Q: The target is a response regulatory domain-containing protein from unclassified Candidatus Omnitrophota.

Target sequence: MRKKILIIDDDPDVSDLLTARLETFGYEIVSAQNGADGCTKVREVNPELIFLDVTFPGESGVEILKKLKSEMPTGVQKIPVIMLTSSEHLEKDCAAAGAAGYITKPFDLYQLKEILSKHVPAH

Starting nanobody, numbered sequentially: EVQLVESGGGLVQPGGSLRLSCVGSGRTDDILSTGWYRQAPGQEPEFLARIRFSGRTEYADSVKGRFTISRDLAKSTVYLQMDYLKPEDTAVYYCNARVLGDSPEAWGQGTQVTVSS

Co-folded model of the target and the binder:
């Protein structure tokens, strides 16, 4: 059974590209397009890691992160969340809200592999 | 960075056809989608068609059924086949690419299409 990763990003093109890259490492990818869908899918799927975009229409990725880390079951709160950002200036807010890390766009395969090796052991 | 170059424009009679090409270079692996727009003098740019990373296509209602977007991934090229051309299709045609990251979208220099008898 392949380990599962959840992507929460409102841009389906970003989700499709990130999915294609992550699948080369043997993961099963599930996508959500907003915070509500993300919270539902995290419970249904129980992923090993979550990629969460910072920017959404009408909501904030940092606020979604806070919900994942404080309002969800304890098992969900333990899932590492890596923030996808276009800018470094939100790094402190992400860390304060409980992000396990962040990665800036554009991101390459080496950056993705490093993040995965740190938070999703291959064994 | 991604650079885009359009070609294939020209003069064509009403009812005729043209195929435009958009050749990409640079970090083409980071392209999220490629689209075609046109602009006539004094008018705002008009979206025509887009092909996404997944291969899914979309079209503006004004050109649906007459224009077809396609791609050749090996050549890093996106095409716009334009059929049943009308005088109102006269414009400068631009290709555009959304690229992963915080950079503005990439734009080509444009190619002139003129539909006239």
């Amino acid at each position: 059974m392949r380990k599962k990763i959840l992507i929460i990003d409102d841009d389906p093109d970003v989700s499709d590209l990130l999915t294609a890259r992550l699948e080369t490492f043997g993961y099963e990818i599930v996508s959500a397009q907003n915070g509500a869908d993300g919270c539902t899918k995290v419970r249904e799927v129980n992923p090993e890691l979550i990629f969460l975009d910072v920017t959404f229409p009408g909501e904030s990725g940092v606020e979604i992160l806070k919900k994942l880390k404080s309002e969800m079951p304890t098992g969900v709160q333990k899932i590492p969340v890596i923030m996808l950002t276009s800018s470094e200036h939100l790094e402190k807010d992400c860390a304060a809200a409980g992000a396990a890390g962040y990665i800036t766009k554009p991101f390459d395969l080496y950056q993705l592999k490093e993040i995965l090796s740190k938070h999703v052991p291959a064994h | 960075e991604v650079q885009l170059v359009e070609s294939g424009g020209g003069l064509v009679q009403p009812g005729g056809s043209l195929r435009l090409s958009c050749v990409g270079s640079g970090r083409t692996d980071d392209i999220l989608s490629t689209g075609w727009y046109r602009q006539a003098p004094g008018q705002e740019p008009e979206f025509l068609a887009r092909i996404r990373f997944s291969g899914r296509t979309e079209y503006a209602d004004s050109v649906k059924g007459r224009f077809t977007i396609s791609r050749d991934l090996a050549k890093s090229t996106v095409y716009l086949q334009m059929d049943y051309l009308k005088p109102e299709d006269t414009a400068v045609y631009y290709c555009n690419a959304r690229v992963l990251g915080d950079s503005p979208e990439a734009w080509g220099q444009g190619t002139q299409v003129t539909v006239s008898s």

A: All structures and binding changes here are computed, not measured.

Q: The binder's CDR2 residue F53 rests against target D16, L17 and A20. Predict the consequence of F53Y for engagement.

A: Probably stronger engagement, so this becomes the template. Tyrosine keeps the same contacts, which leaves the gain unexplained.

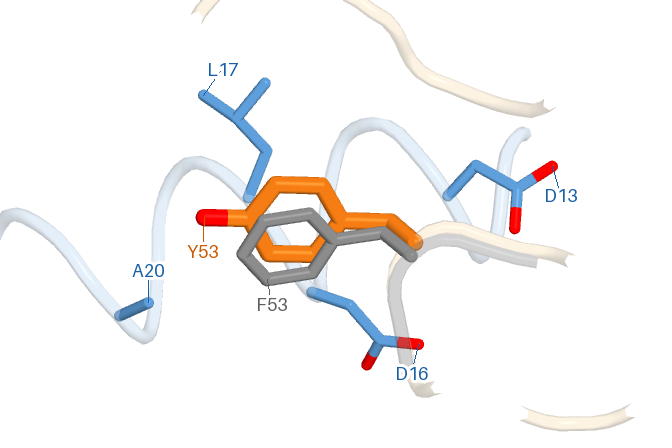
F53Y beside target D13, D16, L17 and A20, with the old side chain gray, the new one orange and target residues blue. Here and below, any dashes link polar atoms that lie close in one sampled model; the description keeps to bonds found in a majority of the models.

Q: In CDR1, D29 makes a backbone hydrogen bond with target R21, and L32 lies against target D13, V14 and L17. Does D29S/L32V improve binding, or is it a liability?

A: It's a major predicted liability, with no reliable placement on the target. Shortening the leucine may loosen hydrophobic packing, but either mutation could be responsible.

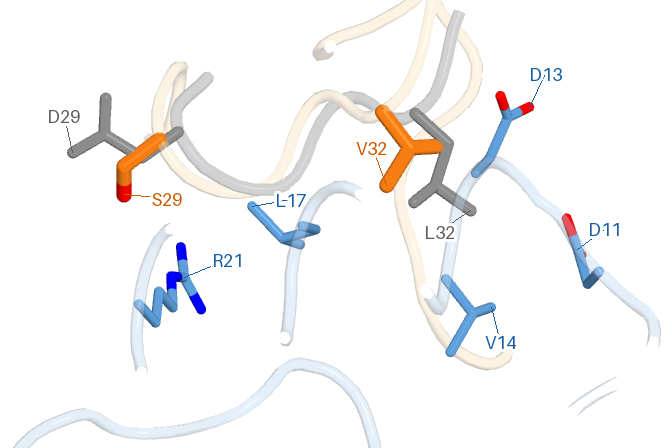
D29S/L32V with target D11, D13, V14, L17 and R21.

Q: S33 in CDR1 only grazes target D13. What's the effect of S33W on binding?

A: Negative, as modelled. Tryptophan packs and hydrogen-bonds with D13, and binder S54 reaches target D16. However, binder R52 loses its packing against D13, and binder L100 loses target V14. The bulky ring probably displaces its neighbours.

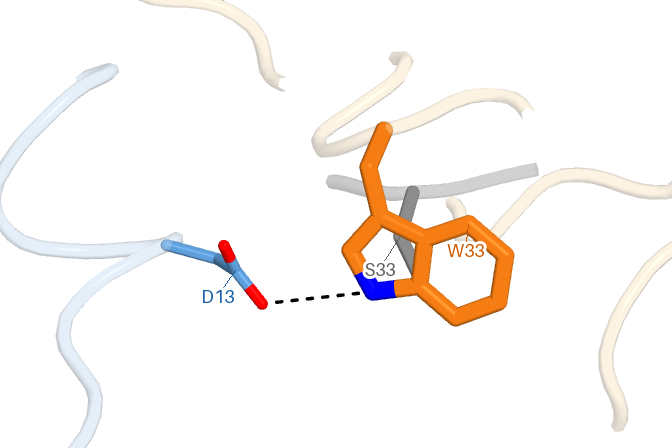
S33W beside target D13.

Q: Binder T34 has no consistent target contact, while R52 in CDR2 packs and forms a salt bridge with target D13. Would T34S/R52H be considered affinity-maturing?

A: Yes, it matures predicted affinity, and both mutations join the template. H52 packs and hydrogen-bonds with D13, which also gains a backbone hydrogen bond with binder Y53. S34 stays off the target. Compact histidine may let CDR2 settle better, though neither mutation is tested alone.

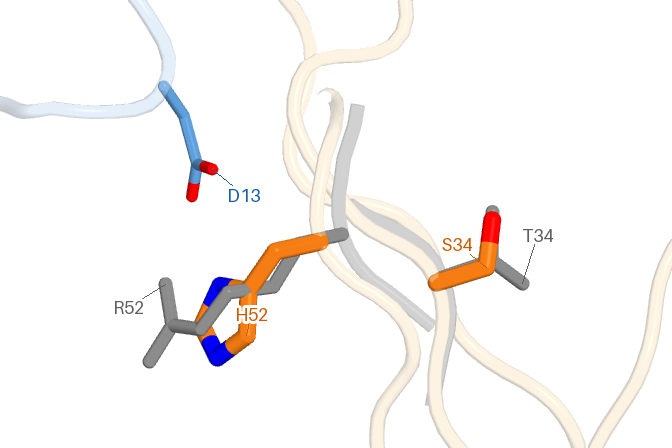
T34S/R52H with target D13.

Q: Binder D29 still bonds with target R21, and L32 covers target D13, V14 and L17. Does D29S/L32N give better affinity than the template?

A: No, far poorer predicted affinity, with no convincing bound arrangement. Polar asparagine seems ill-suited to V14 and L17, but D29S again shares the suspicion.

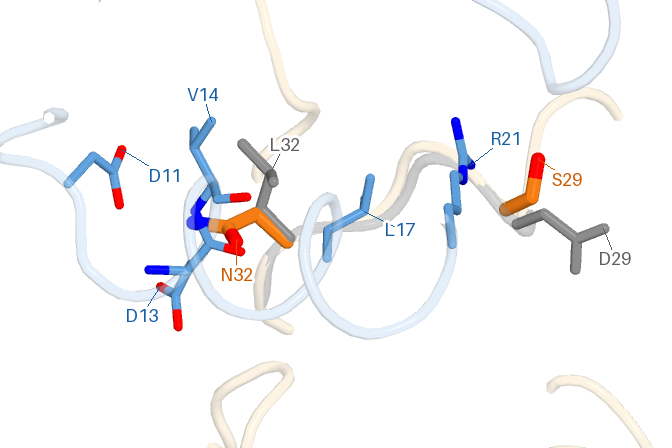
D29S/L32N laid onto the template's pose, with target D11, D13, V14, L17 and R21.

Q: S54 in CDR2 just brushes target D16. Predict the consequence of S54R.

A: Probably no change in engagement, so the template stands. Arginine packs against D16 and forms a salt bridge. The costs of shedding water and restraining a flexible side chain may cancel that benefit.

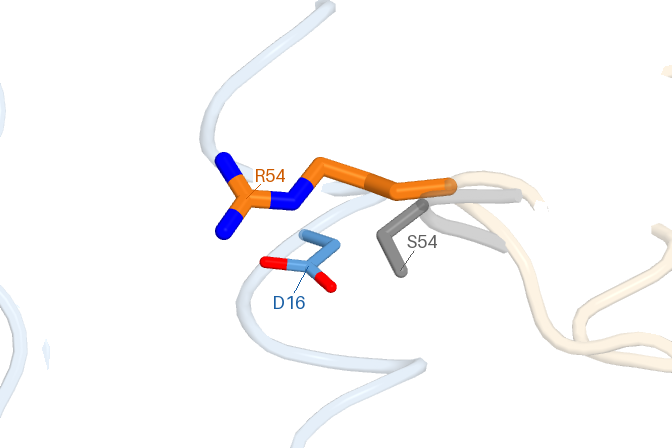
S54R beside target D16.

Q: Binder Y53 now touches target D13, D16, L17 and A20, with a backbone hydrogen bond to D13. Does Y53I help, or is it a liability?

A: It's a severe liability in the prediction. Isoleucine keeps D13 and L17 but loses D16, A20 and the hydrogen bond. A branched side chain apparently cannot cover this helix as a broad ring does.

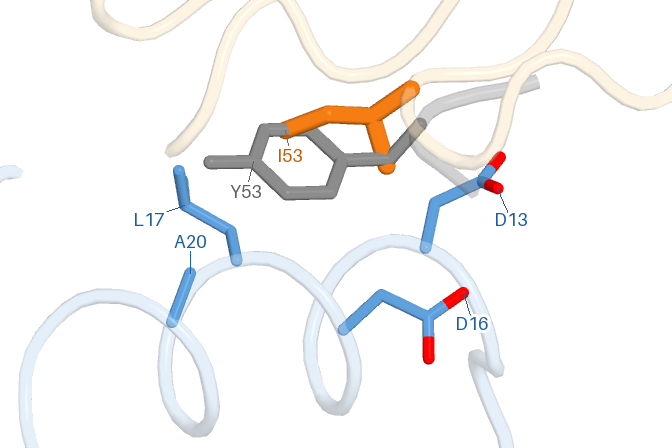
Y53I with target D13, D16, L17 and A20.

Q: Binder S33 sits at the edge of contact with target D13. What's the effect of S33T?

A: Positive, by prediction, and it enters the template. Threonine packs against D13. Its extra methyl group plausibly fills a gap too small for tryptophan.

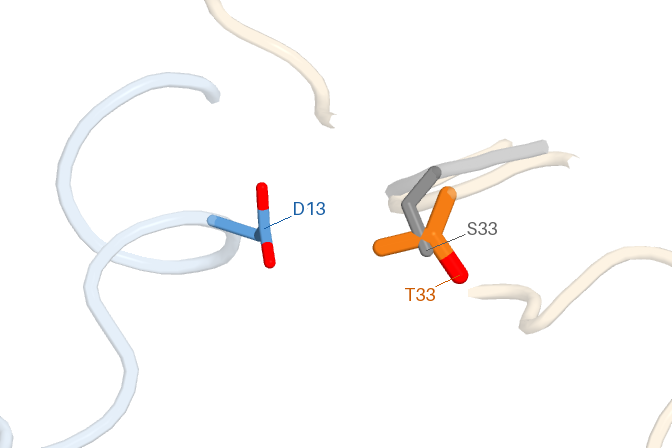
S33T beside target D13.

Q: Binder L32 contacts target D13, V14 and L17, while G101 in CDR3 skims target K105 and P106. Would L32N/G101L mature affinity?

A: No, it sharply erodes predicted affinity, leaving no dependable pose. Asparagine removes hydrophobic surface and leucine may crowd the CDR3 turn, but their effects cannot be separated.

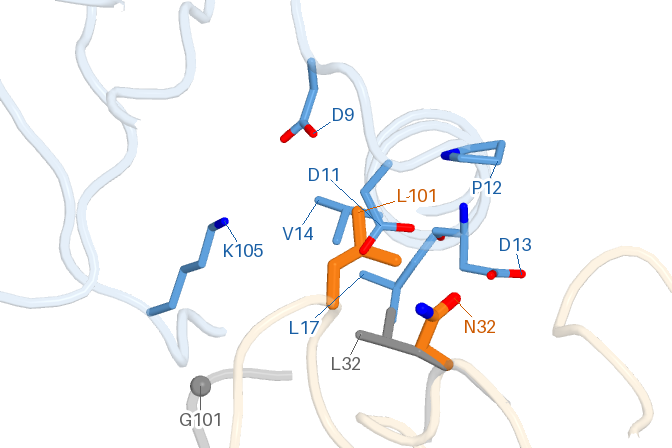
L32N/G101L laid onto the template's pose, with target residues including D13, V14, L17 and K105.

Q: Does L32I alone, at that same binder contact with target D13, V14 and L17, give better affinity than the template?

A: No, much poorer computed affinity. Isoleucine retains D13 and L17 but loses V14, while binder Y53 picks up target A20. Since leucine and isoleucine are isomers, shape seems decisive: branching nearer the backbone probably spoils the fit.

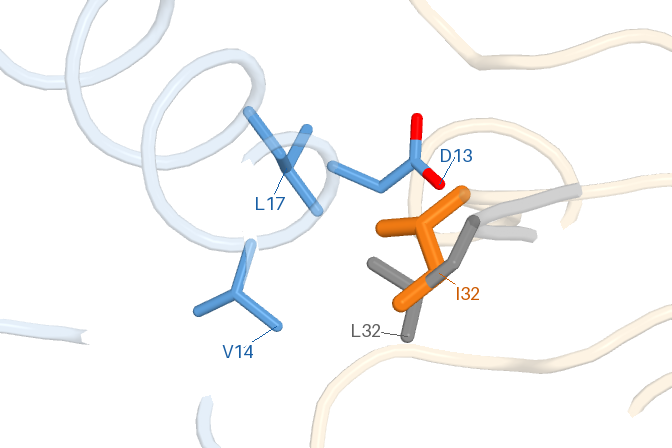
L32I with target D13, V14 and L17.

Q: Predict the consequence of L32F, which replaces the leucine against target D13, V14 and L17 with a ring.

A: Probably far weaker engagement, and no credible pose emerges. The ring is likely too large for a site that suits leucine's shape.

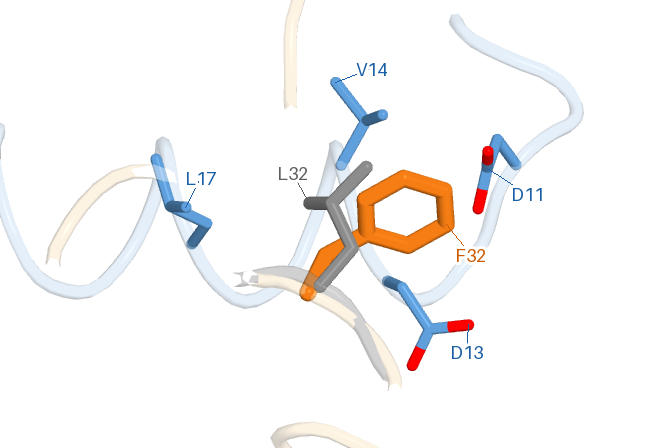
L32F laid onto the template's pose, with target D11, D13, V14 and L17.

Q: R98 in CDR3 forms salt bridges with target D11 and D13. Is R98K an improvement or a liability?

A: A predicted liability. Lysine keeps the bridge to D11 but loses D13. Its single amino group apparently cannot span both carboxylates as arginine's broad guanidinium does.

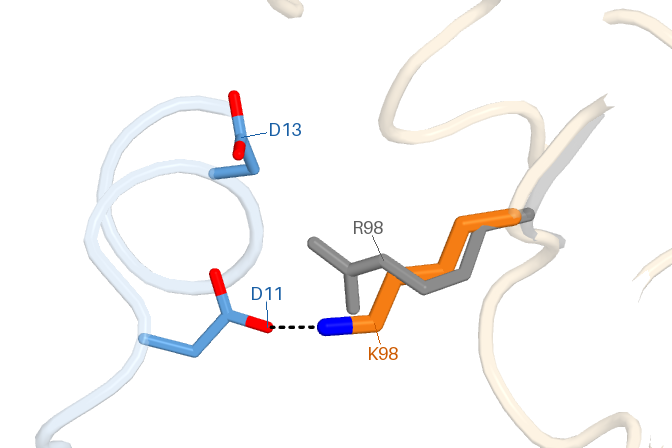
R98K with target D11 and D13.

Q: What's the effect of R98S on binding, at the binder position bridging target D11 and D13?

A: Strongly negative, as computed. Serine makes no lasting target contact. Short and uncharged, it presumably leaves both aspartates without this partner, whereas lysine still serves one.

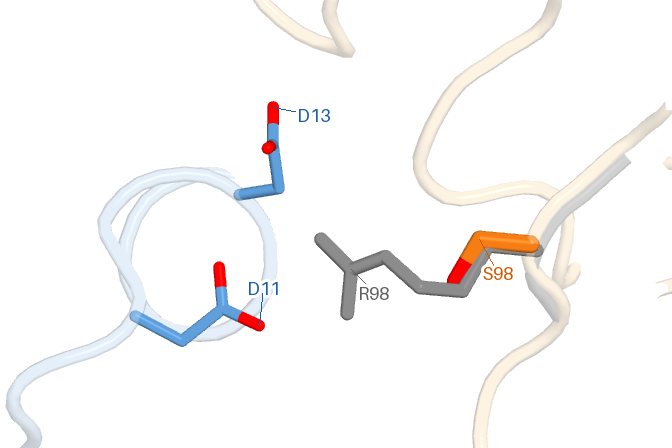
R98S with target D11 and D13.

Q: In the current template, Y53 lies against target D13, D16 and L17 and keeps its backbone hydrogen bond with D13. Would Y53H count as affinity-maturing?

A: No, predicted affinity drops steeply. Histidine touches only L17, and the hydrogen bond disappears. Its smaller, more polar ring probably covers too little of the helix.

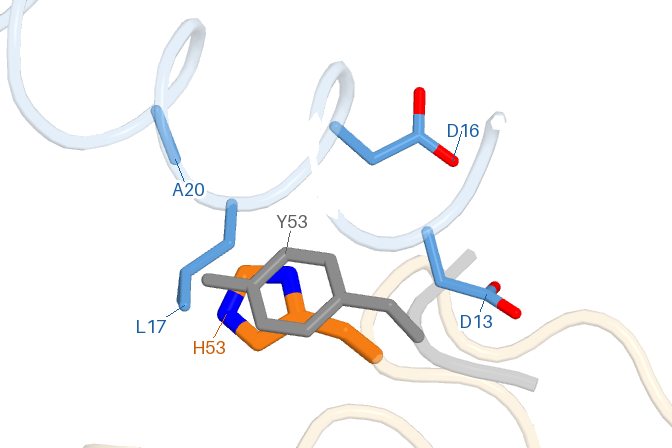
Y53H with target D13, D16, L17 and A20.

Q: R27 in CDR1 leans on target P106. Does R27L give better affinity than the template?

A: No, far poorer modelled affinity. Leucine fails to hold any target contact, perhaps for lack of reach. Arginine's charge may also suit this acidic target, but the lost contact hardly explains so large a drop.

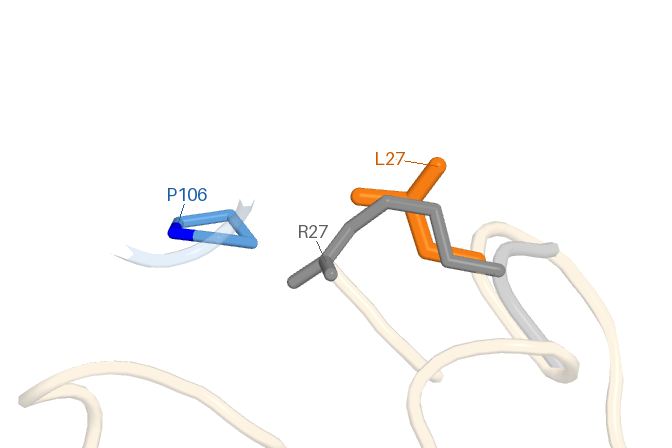
R27L near target P106.

Q: Binder G101 has only glancing contact with target K105 and P106. Predict the consequence of G101R.

A: Probably weaker engagement. The new arginine packs against P106, but binder R27 loses that proline. Binder Y53 gains target A20 and binder D102 gains target S86, without compensating. The arginines may compete for space, or the turn may need glycine's flexibility.

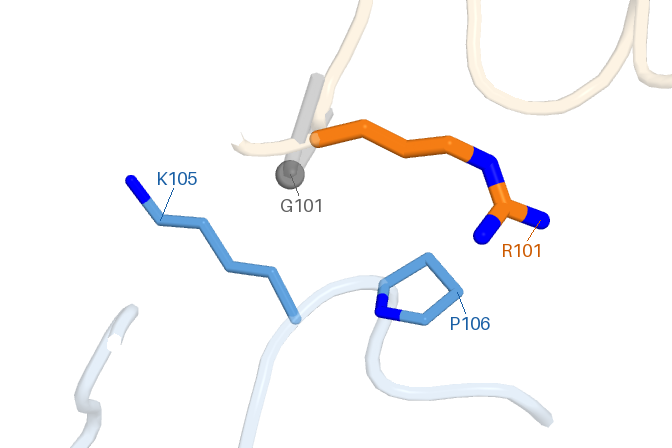
G101R with target K105 and P106.

Q: Binder Y53 holds target D13, D16 and L17, while L100 in CDR3 nestles among target V14, L17, K105, P106 and F107. Does Y53N/L100T improve binding, or is it a liability?

A: It's a large predicted liability, with no trustworthy placement. Both substitutions make a well-packed side chain smaller and more polar, so either or both could account for it.

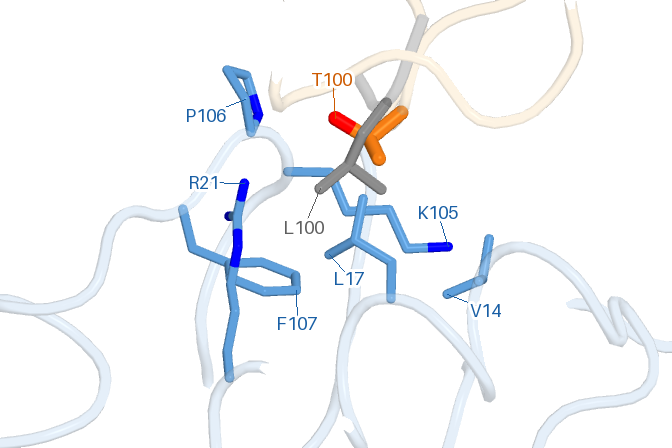
L100T laid onto the template's pose, with target V14, L17, R21, K105, P106 and F107.

Q: Which candidate is best overall?

A: The one carrying S33T/T34S/R52H/F53Y. It has a confidently modelled interface and is predicted to bind far better than the starting nanobody.

Final sequence: EVQLVESGGGLVQPGGSLRLSCVGSGRTDDILTSGWYRQAPGQEPEFLARIHYSGRTEYADSVKGRFTISRDLAKSTVYLQMDYLKPEDTAVYYCNARVLGDSPEAWGQGTQVTVSS

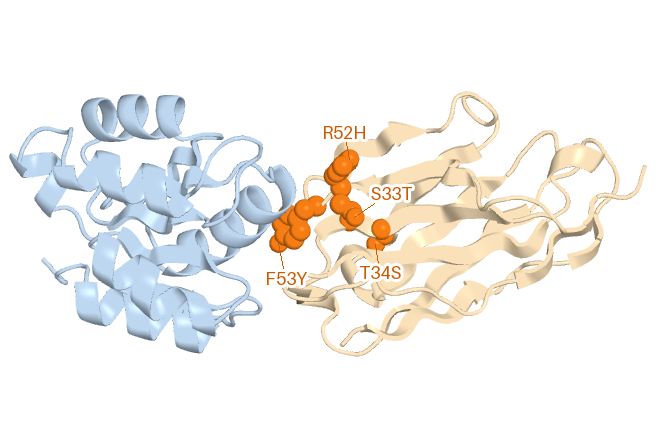
The final complex, with the target pale blue, the binder pale orange and the mutated side chains as orange spheres.

Q: What does this target want from a binder?

A: The predictions favor closely fitted hydrophobic side chains beside polar partners for the target's aspartates. Binder position 32 needs leucine against target V14 and L17, and position 53 a broad aromatic ring, preferably tyrosine, along the same helix. Binder L100 joins that patch to the target's K105–F107 loop, though its contribution is never isolated.

Target D13 is the polar hub. The predictions favor binder R98 bridging it and D11, a small threonine at 33, and histidine at 52, tested only alongside S34. At the edges, the best design keeps R27 on target P106, D29 and D30 on target R21, and glycine at 101.

They disfavor reshaping L32, shrinking residue 53, replacing R27 or R98, and adding bulk at 33 or 101. A new contact is not enough: an extra salt bridge to target D16 brings no predicted gain, and large side chains can cost the contacts their neighbours already make.